A binder for this site has to solve a mixed chemical problem. Greasy side chains lie among acids, amides and loops with exposed backbone, so covering the nonpolar parts means displacing water from polar groups that then need new partners.

The target is a BolA family transcriptional regulator from Roseibium hamelinense, possibly a single domain of it: MSVKKTIETKLQEQFAPVHLNVIDESENHRGHGGWREGGETHFRVQIASTAFDGMSRVNRHRAINDVLAQELQDGVHALAIEARSPDEPDTRIR

The starting binder is a nanobody: QVQLVESGGGLVQAEGSLRLSCLVSGDDFSKYIKGWYRQAPGKQREFVARILRLGNTFYADSVRGRFTISKDNSKKTLYLQMGSLQPEDTAVYYCRLGGDRIYWGQGTQVTVSS

Structure prediction before any mutation:
């Protein structure tokens, strides 16, 4: 199972998101620290879930990092996290 | 029809403990993300604690280390163990289920006297 698919499965199971998009952005970091041939080192996570309602941005990031702790130990060097409640606007598009 | 009934609130001395319960009926308890919120007089309702579907827990900074959220899927019950209670913990406590819809209990009063 790919690292991307593992991340998707874990986030789906834990957060039951209404939106989930996991993007391998490893090519944007070619030649920099943590990068390796074959990718799957740098991910963007775009996630909307009621699990984040009332949580600060710091706590939302902590929650996602805790769920993905094994992947961060095993080869994922960076996560760019965009976590929102379903009622919050998606600021990426606007 | 989903129903949430809180219990276990009451009057307690500072430094005391209480355990809140939230019994859920009318749907599959395990499918929801579950949490506790509270509302003190004159304040907005605020997040207290959350437990994810597979058991990871998260807390507001004001209660971390003092409160513990837990669940029992077989009893369809969500719990909040509250320790080292202070007067500022005085509030109505609400359980909440998150999923396709959001469901709230009616609330249970917790009053912490000095």
């Amino acid at each position: 199972m790919s690292v991307k698919k593992t991340i998707e499965t874990k986030l789906q199971e834990q957060f039951a998101p209404v939106h989930l998009n996991v993007i391998d952005e490893s090519e944007n970091h070619r030649g920099h620290g943590g990068w390796r041939e074959g990718g799957e080192t740098h991910f963007r996570v775009q996630i909307a879930s009621t699990a984040f309602d009332g949580m600060s941005r710091v706590n939302r990031h902590r929650a996602i990092n805790d769920v993905l702790a094994q992947e961060l130990q095993d080869g994922v060097h960076a996560l760019a996290i965009e976590a929102r409640s379903p009622d919050e606007p998606d600021t990426r598009i606007r | 029809q989903v129903q949430l009934v809180e219990s276990g609130g009451g009057l307690v001395q500072a430094e005391g403990s209480l355990r809140l319960s939230c019994l859920v009926s009318g749907d599959d308890f395990s499918k929801y993300i579950k949490g506790w919120y509270r509302q003190a007089p004159g304040k907005q309702r605020e997040f207290v604690a959350r437990i994810l579907r597979l058991g990871n827990t998260f807390y507001a900074d004001s209660v971390r280390g003092r409160f513990t959220i837990s669940k029992d899927n077989s009893k369809k019950t969500l719990y909040l163990q509250m320790g080292s209670l202070q007067p500022e913990d005085t509030a109505v406590y609400y359980c909440r289920l998150g999923g396709d819809r959001i469901y709230w209990g009616q609330g249970t009063q917790v009053t912490v006297s000095s």

Residues are numbered sequentially along each chain, with no antibody numbering scheme. All structures and effects here come from computation, not experiment.

At the start, the binder's CDR2 loop lies against target Glu13 to Ala16 and reaches Met55 and Ala63, while binder Tyr37, Arg50 and Arg96 gather around target Asp53. Each design is made from, and compared with, the baseline, meaning the best design so far.

Q: What does p.Arg53Tyr/p.Asn56Gln do?

A: It is predicted to weaken binding greatly. In the baseline's CDR2, Arg53 rests against target Ala16 and Asn56 hydrogen-bonds to target Gln14. The variant has no reliable pose, so its contacts are unknown, and either mutation could be responsible.

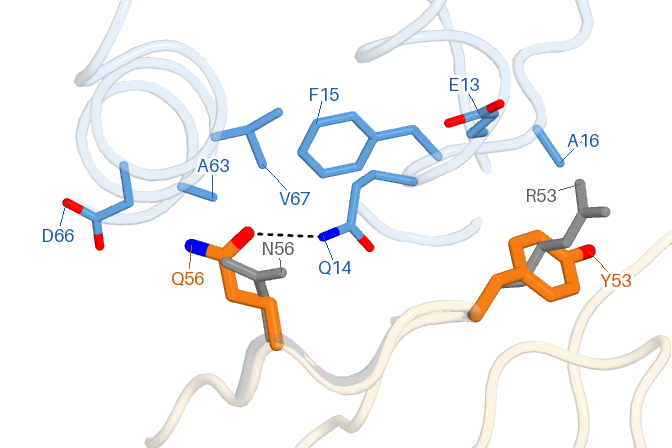
Binder p.Arg53Tyr/p.Asn56Gln near target Gln14, Ala16 and Asp66, with old side chains in gray, new ones in orange and target residues in blue. Dashes in these pictures mark polar contacts in a single prediction; the text goes by what most predictions agree on, which may be fewer bonds.

Q: How does p.Tyr59Trp/p.Arg96Lys fare?

A: Predicted binding weakens. Binder Tyr59 in CDR2 only grazes target Asn59, whereas Arg96 in CDR3 forms a salt bridge with target Asp53. Lysine keeps the charge with a different geometry and tryptophan adds bulk, but no dependable pose emerges to show which matters.

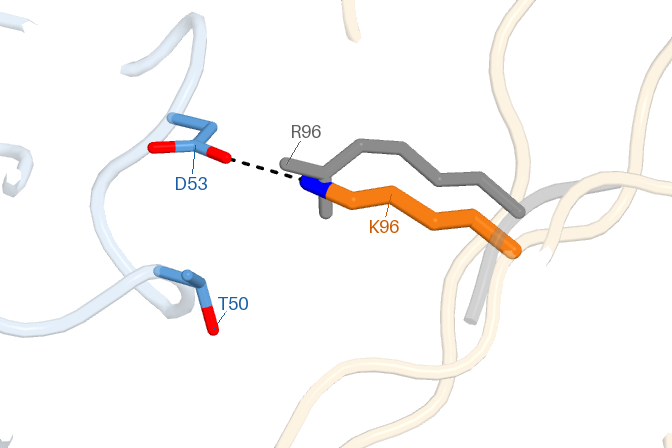
Binder p.Arg96Lys beside target Thr50 and Asp53.

Q: What happens with p.Arg53Val/p.Gly99Tyr?

A: The pair is predicted to weaken binding sharply. Valine shortens the side chain that lay on target Ala16, and tyrosine puts a ring where CDR3 just brushed target Thr50. Either could disturb the fit, and the binder can no longer be placed with confidence.

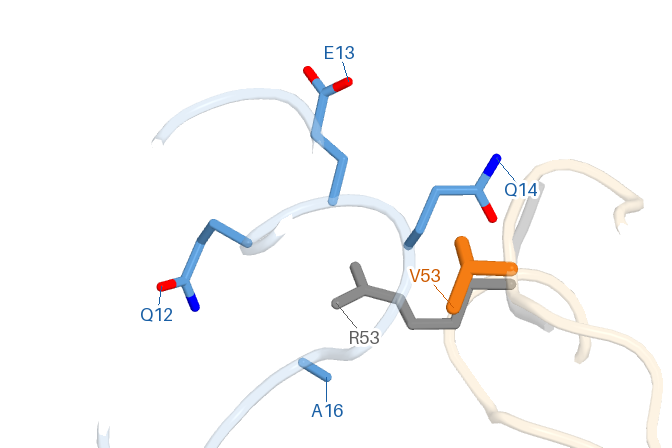
Binder p.Arg53Val with target Gln12, Glu13, Gln14 and Ala16.

Q: What is the effect of p.Leu52Glu?

A: On its own, this mutation is predicted to weaken binding severely. Binder Leu52 in CDR2 sits against target Gln14 and Phe15, and glutamate yields no convincing pose. The likely reason is the cost of stripping water from a charge to press it against a nonpolar surface.

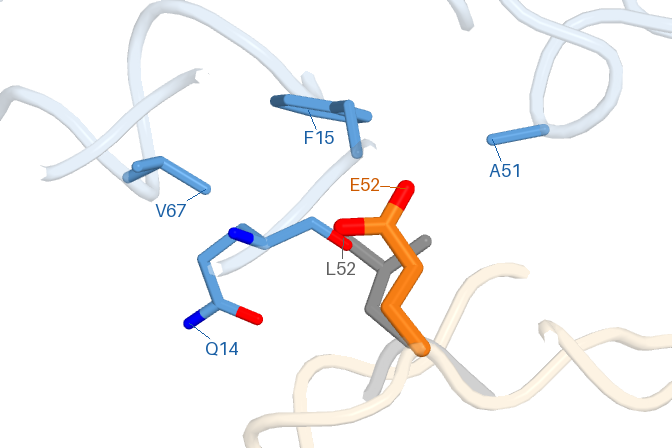
Binder p.Leu52Glu, laid onto the earlier pose, with target Gln14, Phe15, Ala51 and Val67.

Q: What about p.Asn56Gln/p.Gly99Leu?

A: This design is predicted to strengthen binding, and both mutations enter the baseline. One carbon longer than asparagine, binder Gln56 keeps the hydrogen bond to target Gln14, adds one to the backbone of Asp66, and lies against Asp66 and Val67. Binder Leu99 gains a hydrogen bond to target Thr50 through its own backbone. The credit cannot be divided, but since Gln56 is acceptable here, tyrosine at 53 becomes the likelier problem in the first design.

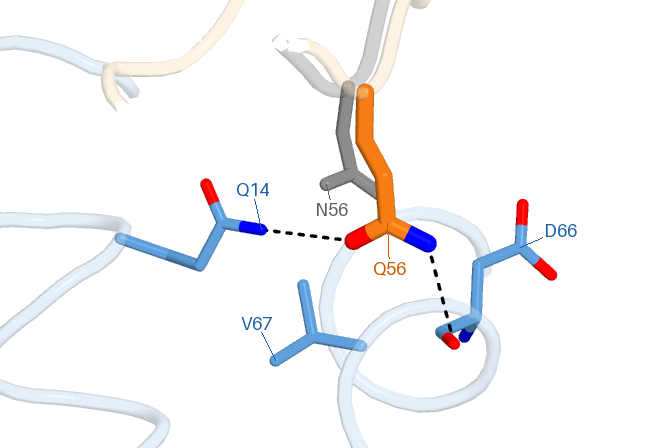
Binder p.Asn56Gln with target Gln14, Asp66 and Val67.

Q: How does p.Leu54Gln/p.Arg96Gln compare?

A: Predicted binding strengthens, and both mutations are carried forward. Binder Gln54 in CDR2 keeps leucine's contact with target Gln14, including the hydrogen bond from its own backbone. Gln96 gives up the salt bridge and hardly reaches target Asp53, which instead gains a hydrogen bond from binder Tyr37 and contact with Ile102. Hydrogen bonds from binder Tyr59 and Arg64 to target Asn59 disappear. These trades do not clearly explain the gain, though they suggest the salt bridge is dispensable.

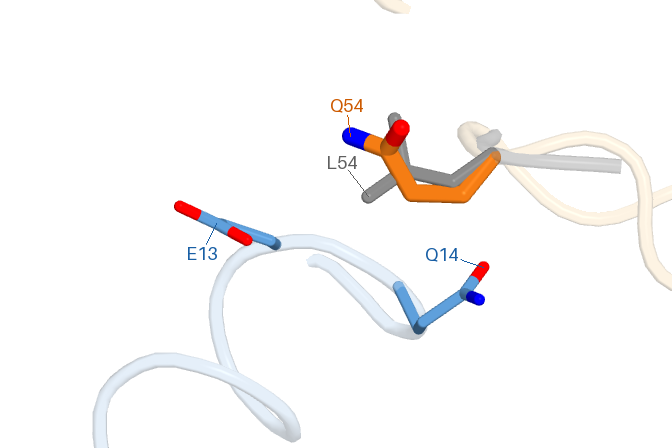
Binder p.Leu54Gln beside target Glu13 and Gln14.

Q: What comes of p.Phe58Leu/p.Leu99Gly?

A: It is predicted to weaken binding. Leu58 in CDR2 still touches target Met55 and Ala63, and Gly99 keeps the backbone hydrogen bond to target Thr50. Binder Phe47 loses contact with target Gly54, while binder Asp61 gains a salt bridge to target Arg62 and Gln96 a hydrogen bond to target Asp53. The two smaller residues may bury less surface than the polar gains can make up for.

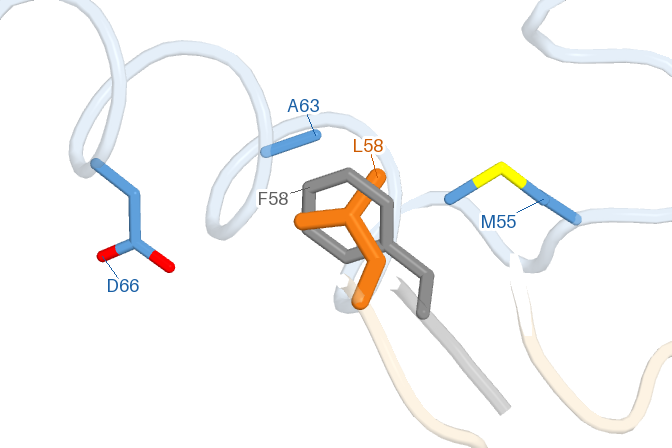
Binder p.Phe58Leu with target Met55, Ala63 and Asp66.

Q: What does p.Gly98Trp/p.Leu99Asn do?

A: Binding is predicted to weaken greatly. In the baseline's CDR3, Gly98 skims target Thr50 and the backbone of Leu99 hydrogen-bonds to it. The variant finds no trustworthy pose. Tryptophan may crowd the loop or forbid a turn that glycine allows, though asparagine could also contribute.

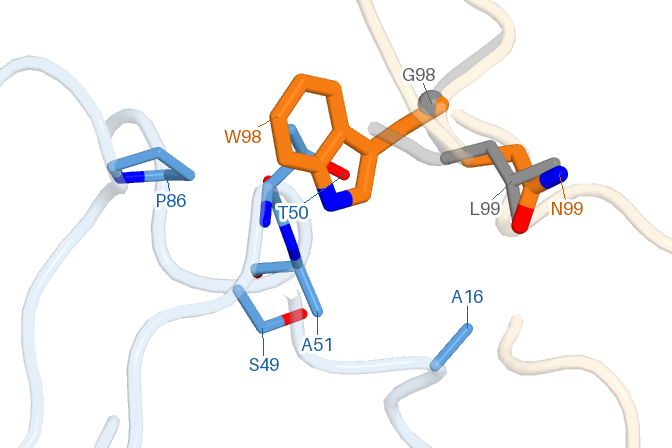
Binder p.Gly98Trp/p.Leu99Asn, laid onto the earlier pose, near target Ala16, Thr50 and Pro86.

Q: How does p.Arg53Tyr/p.Phe58Thr turn out?

A: The prediction is for much weaker binding. In this baseline, binder Arg53 hydrogen-bonds to the backbone of target Glu13 and lies along Gln14 and Ala16, while Phe58 covers target Met55 and Ala63. Tyrosine lacks arginine's flexible reach and threonine offers far less nonpolar surface, so both changes may help explain why no pose is secure.

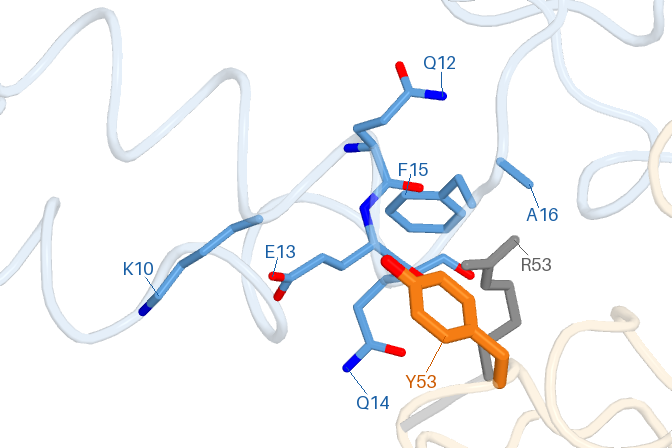
Binder p.Arg53Tyr, laid onto the earlier pose, with target Glu13, Gln14 and Ala16.

Q: And p.Gly55Arg/p.Phe58Thr?

A: This pair is predicted to weaken binding markedly. Binder Gly55 in CDR2, which scarcely meets target Gln14, becomes large and charged, and the ring over target Met55 and Ala63 is removed. The pose is uncertain. Thr58 is shared with the previous design, which casts suspicion on it without isolating it.

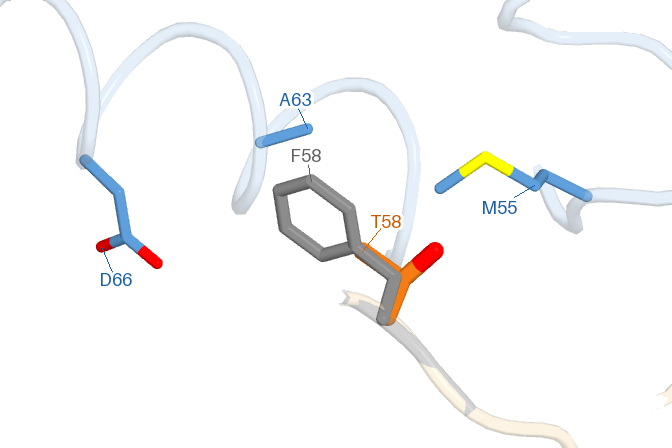
Binder p.Phe58Thr, laid onto the earlier pose, with target Met55, Ala63 and Asp66.

Q: What is the result of p.Arg53Asn/p.Asp100Met?

A: A large weakening of binding is predicted, with no reliable pose. Binder Asp100 in CDR3 has only marginal contact with target Val18 and Thr50. Arg53 is more involved, and asparagine may be too short to both reach the backbone of target Glu13 and cover Ala16. An effect of methionine cannot be excluded.

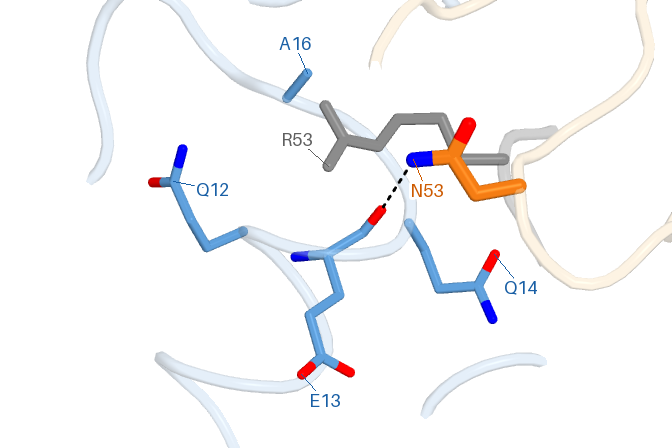
Binder p.Arg53Asn with target Gln12, Glu13, Gln14 and Ala16.

Q: What does p.Gly55Ser do?

A: Predicted binding is essentially unchanged, and the baseline keeps glycine. Serine is equally peripheral to target Gln14. Elsewhere, binder Arg53 gains a backbone-to-backbone hydrogen bond with target Gln14, and the links from binder Asp61 to target Arg62 and binder Gln96 to target Asp53 reappear. More polar contacts need not mean a better design.

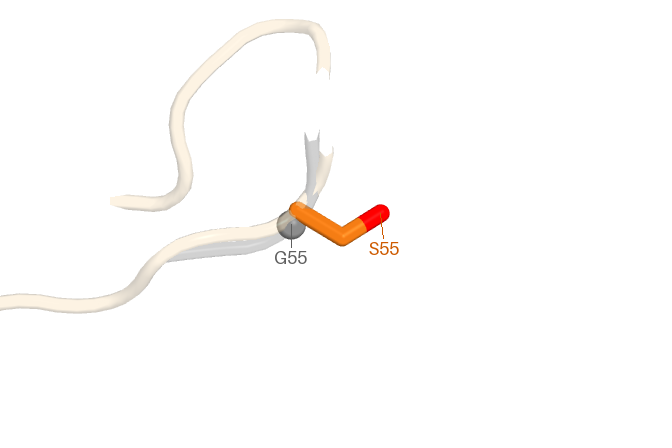
Binder p.Gly55Ser, with no target residue close enough to be drawn.

Q: How does p.Leu52Arg/p.Arg53His fare?

A: It is predicted to weaken binding drastically, and the binder adopts a different pose. Position 52 leaves target Gln14 and Phe15, with the new arginine forming salt bridges to target Asp53 and Asp87 and a hydrogen bond to Ser85. Binder His53 has no lasting contact in place of arginine's hold on target Glu13, Gln14 and Ala16. As with glutamate, a charge at 52 seems ill suited to the original site, although histidine may share the blame.

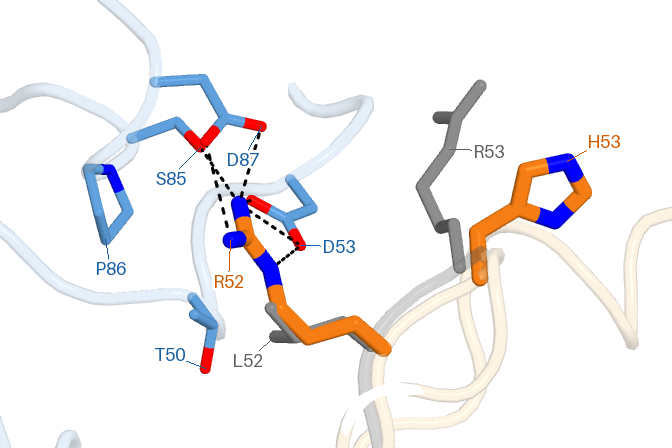
Binder p.Leu52Arg/p.Arg53His, with the old binder laid onto the new pose, near target Asp53, Ser85 and Asp87.

Q: What happens with p.Gln54Ala/p.Leu99Gly?

A: Predicted binding becomes far weaker. Binder Ala54 keeps its backbone hydrogen bond to target Gln14 but no longer nestles against it. Gly99 loses the bond to target Thr50 and only brushes Thr50 and Ala16. Glycine kept that bond in an earlier design, so its loss seems to depend on the surroundings as well.

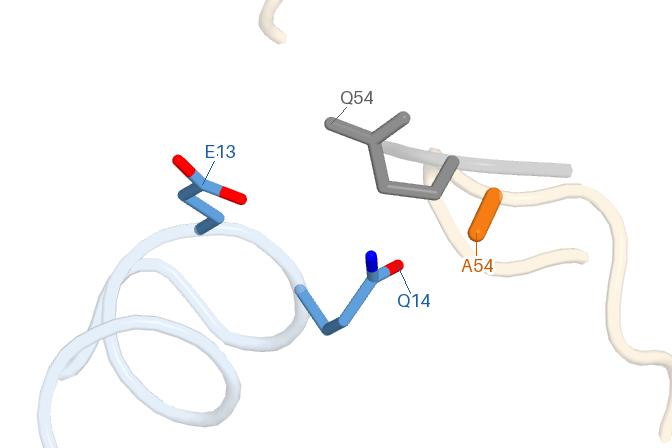
Binder p.Gln54Ala beside target Glu13 and Gln14.

Q: What about p.Gln56Arg/p.Phe58Asp?

A: These mutations are predicted to weaken binding heavily, leaving the pose unresolved. In the baseline, Gln56 lies on target Asp66 and Val67, and Phe58 on target Met55 and Ala63. Arginine could in principle pair with Asp66, but aspartate brings a charge to nonpolar neighbors and near that same acid, which may be costly.

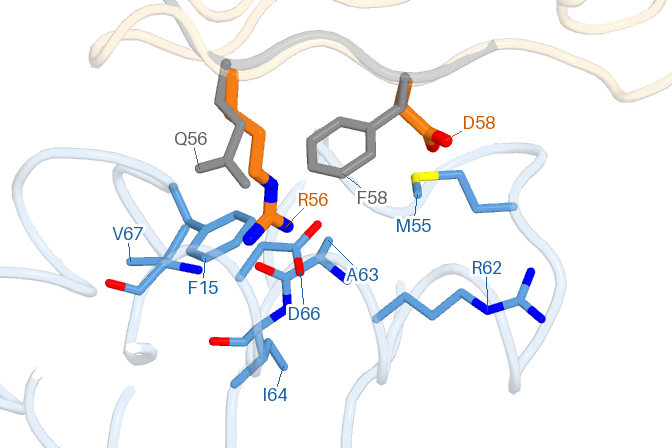
Binder p.Gln56Arg/p.Phe58Asp, laid onto the earlier pose, with target Met55, Ala63, Asp66 and Val67.

Q: How does p.Arg50Leu/p.Arg53Asn compare?

A: Much weaker binding is predicted, and no pose is dependable. Binder Arg50 in CDR2 rests on target Ala51 and hydrogen-bonds to the backbone of Ala51 and Asp53, which leucine's side chain cannot do. Asn53 again replaces the arginine that reaches target Glu13. Both losses are plausible causes.

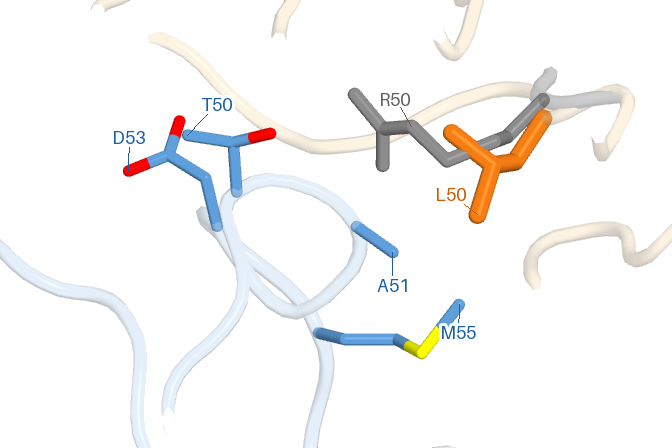
Binder p.Arg50Leu with target Thr50, Ala51, Asp53 and Met55.

Q: What is the effect of p.Leu52Phe?

A: This single mutation is predicted to strengthen binding and joins the baseline. Binder Phe52 keeps leucine's contacts with target Gln14 and Phe15 and extends to Ala51, Met55 and Ala63, suggesting that the ring fills a nonpolar patch leucine only partly covered. Nearby, binder Arg53 gains a backbone-to-backbone hydrogen bond with target Gln14, and Gln54 settles against target Glu13 and hydrogen-bonds to its backbone.

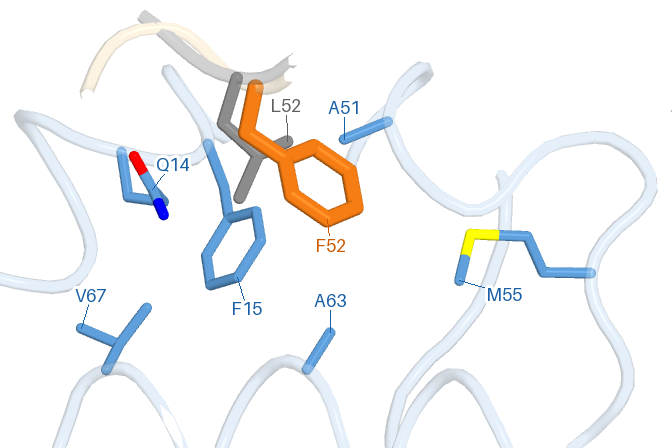
Binder p.Leu52Phe with target Gln14, Phe15, Ala51, Met55 and Ala63.

The best design overall carries p.Leu52Phe/p.Leu54Gln/p.Asn56Gln/p.Arg96Gln/p.Gly99Leu. It has a confidently modelled interface and is predicted to bind far more strongly than the starting nanobody.

Its sequence is: QVQLVESGGGLVQAEGSLRLSCLVSGDDFSKYIKGWYRQAPGKQREFVARIFRQGQTFYADSVRGRFTISKDNSKKTLYLQMGSLQPEDTAVYYCQLGLDRIYWGQGTQVTVSS

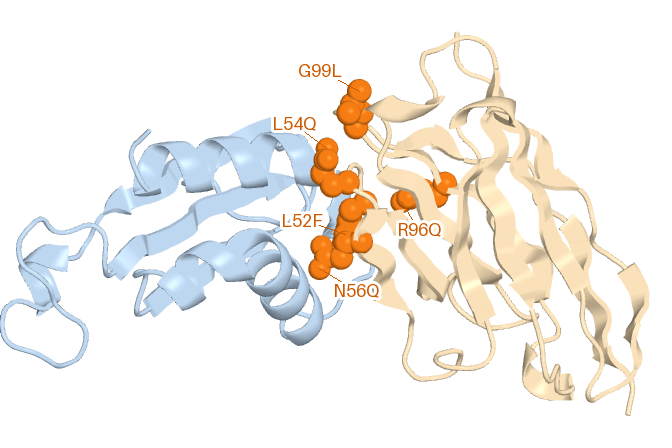
The final complex, with the target in pale blue, the binder in pale orange and side chains that differ from the start as orange spheres.

The predictions favor a binder that covers the nonpolar patch of target Phe15, Ala51, Met55 and Ala63. Phenylalanine at binder position 52 has the most direct support, with Phe58, Ile33 and Phe47 completing the cover.

Around that patch, they favor side chains that can reach and hydrogen-bond to the target's polar groups. Binder Arg50 meets the backbone of target Ala51 and Asp53, binder Arg53 and Gln54 meet target Glu13 and Gln14, and binder Gln56 spans target Gln14 and Asp66. Target Asp53 can be served by binder Tyr37 and Ile102 with a neutral Gln96, while binder Leu99 holds target Thr50 through its backbone.

The predictions argue against a charge at binder position 52, replacing either Arg50 or Arg53, shrinking the side chains at 54, 58 or 99, and adding great bulk at 98. Apart from glutamate at 52, these warnings come from paired mutations and are correspondingly less certain.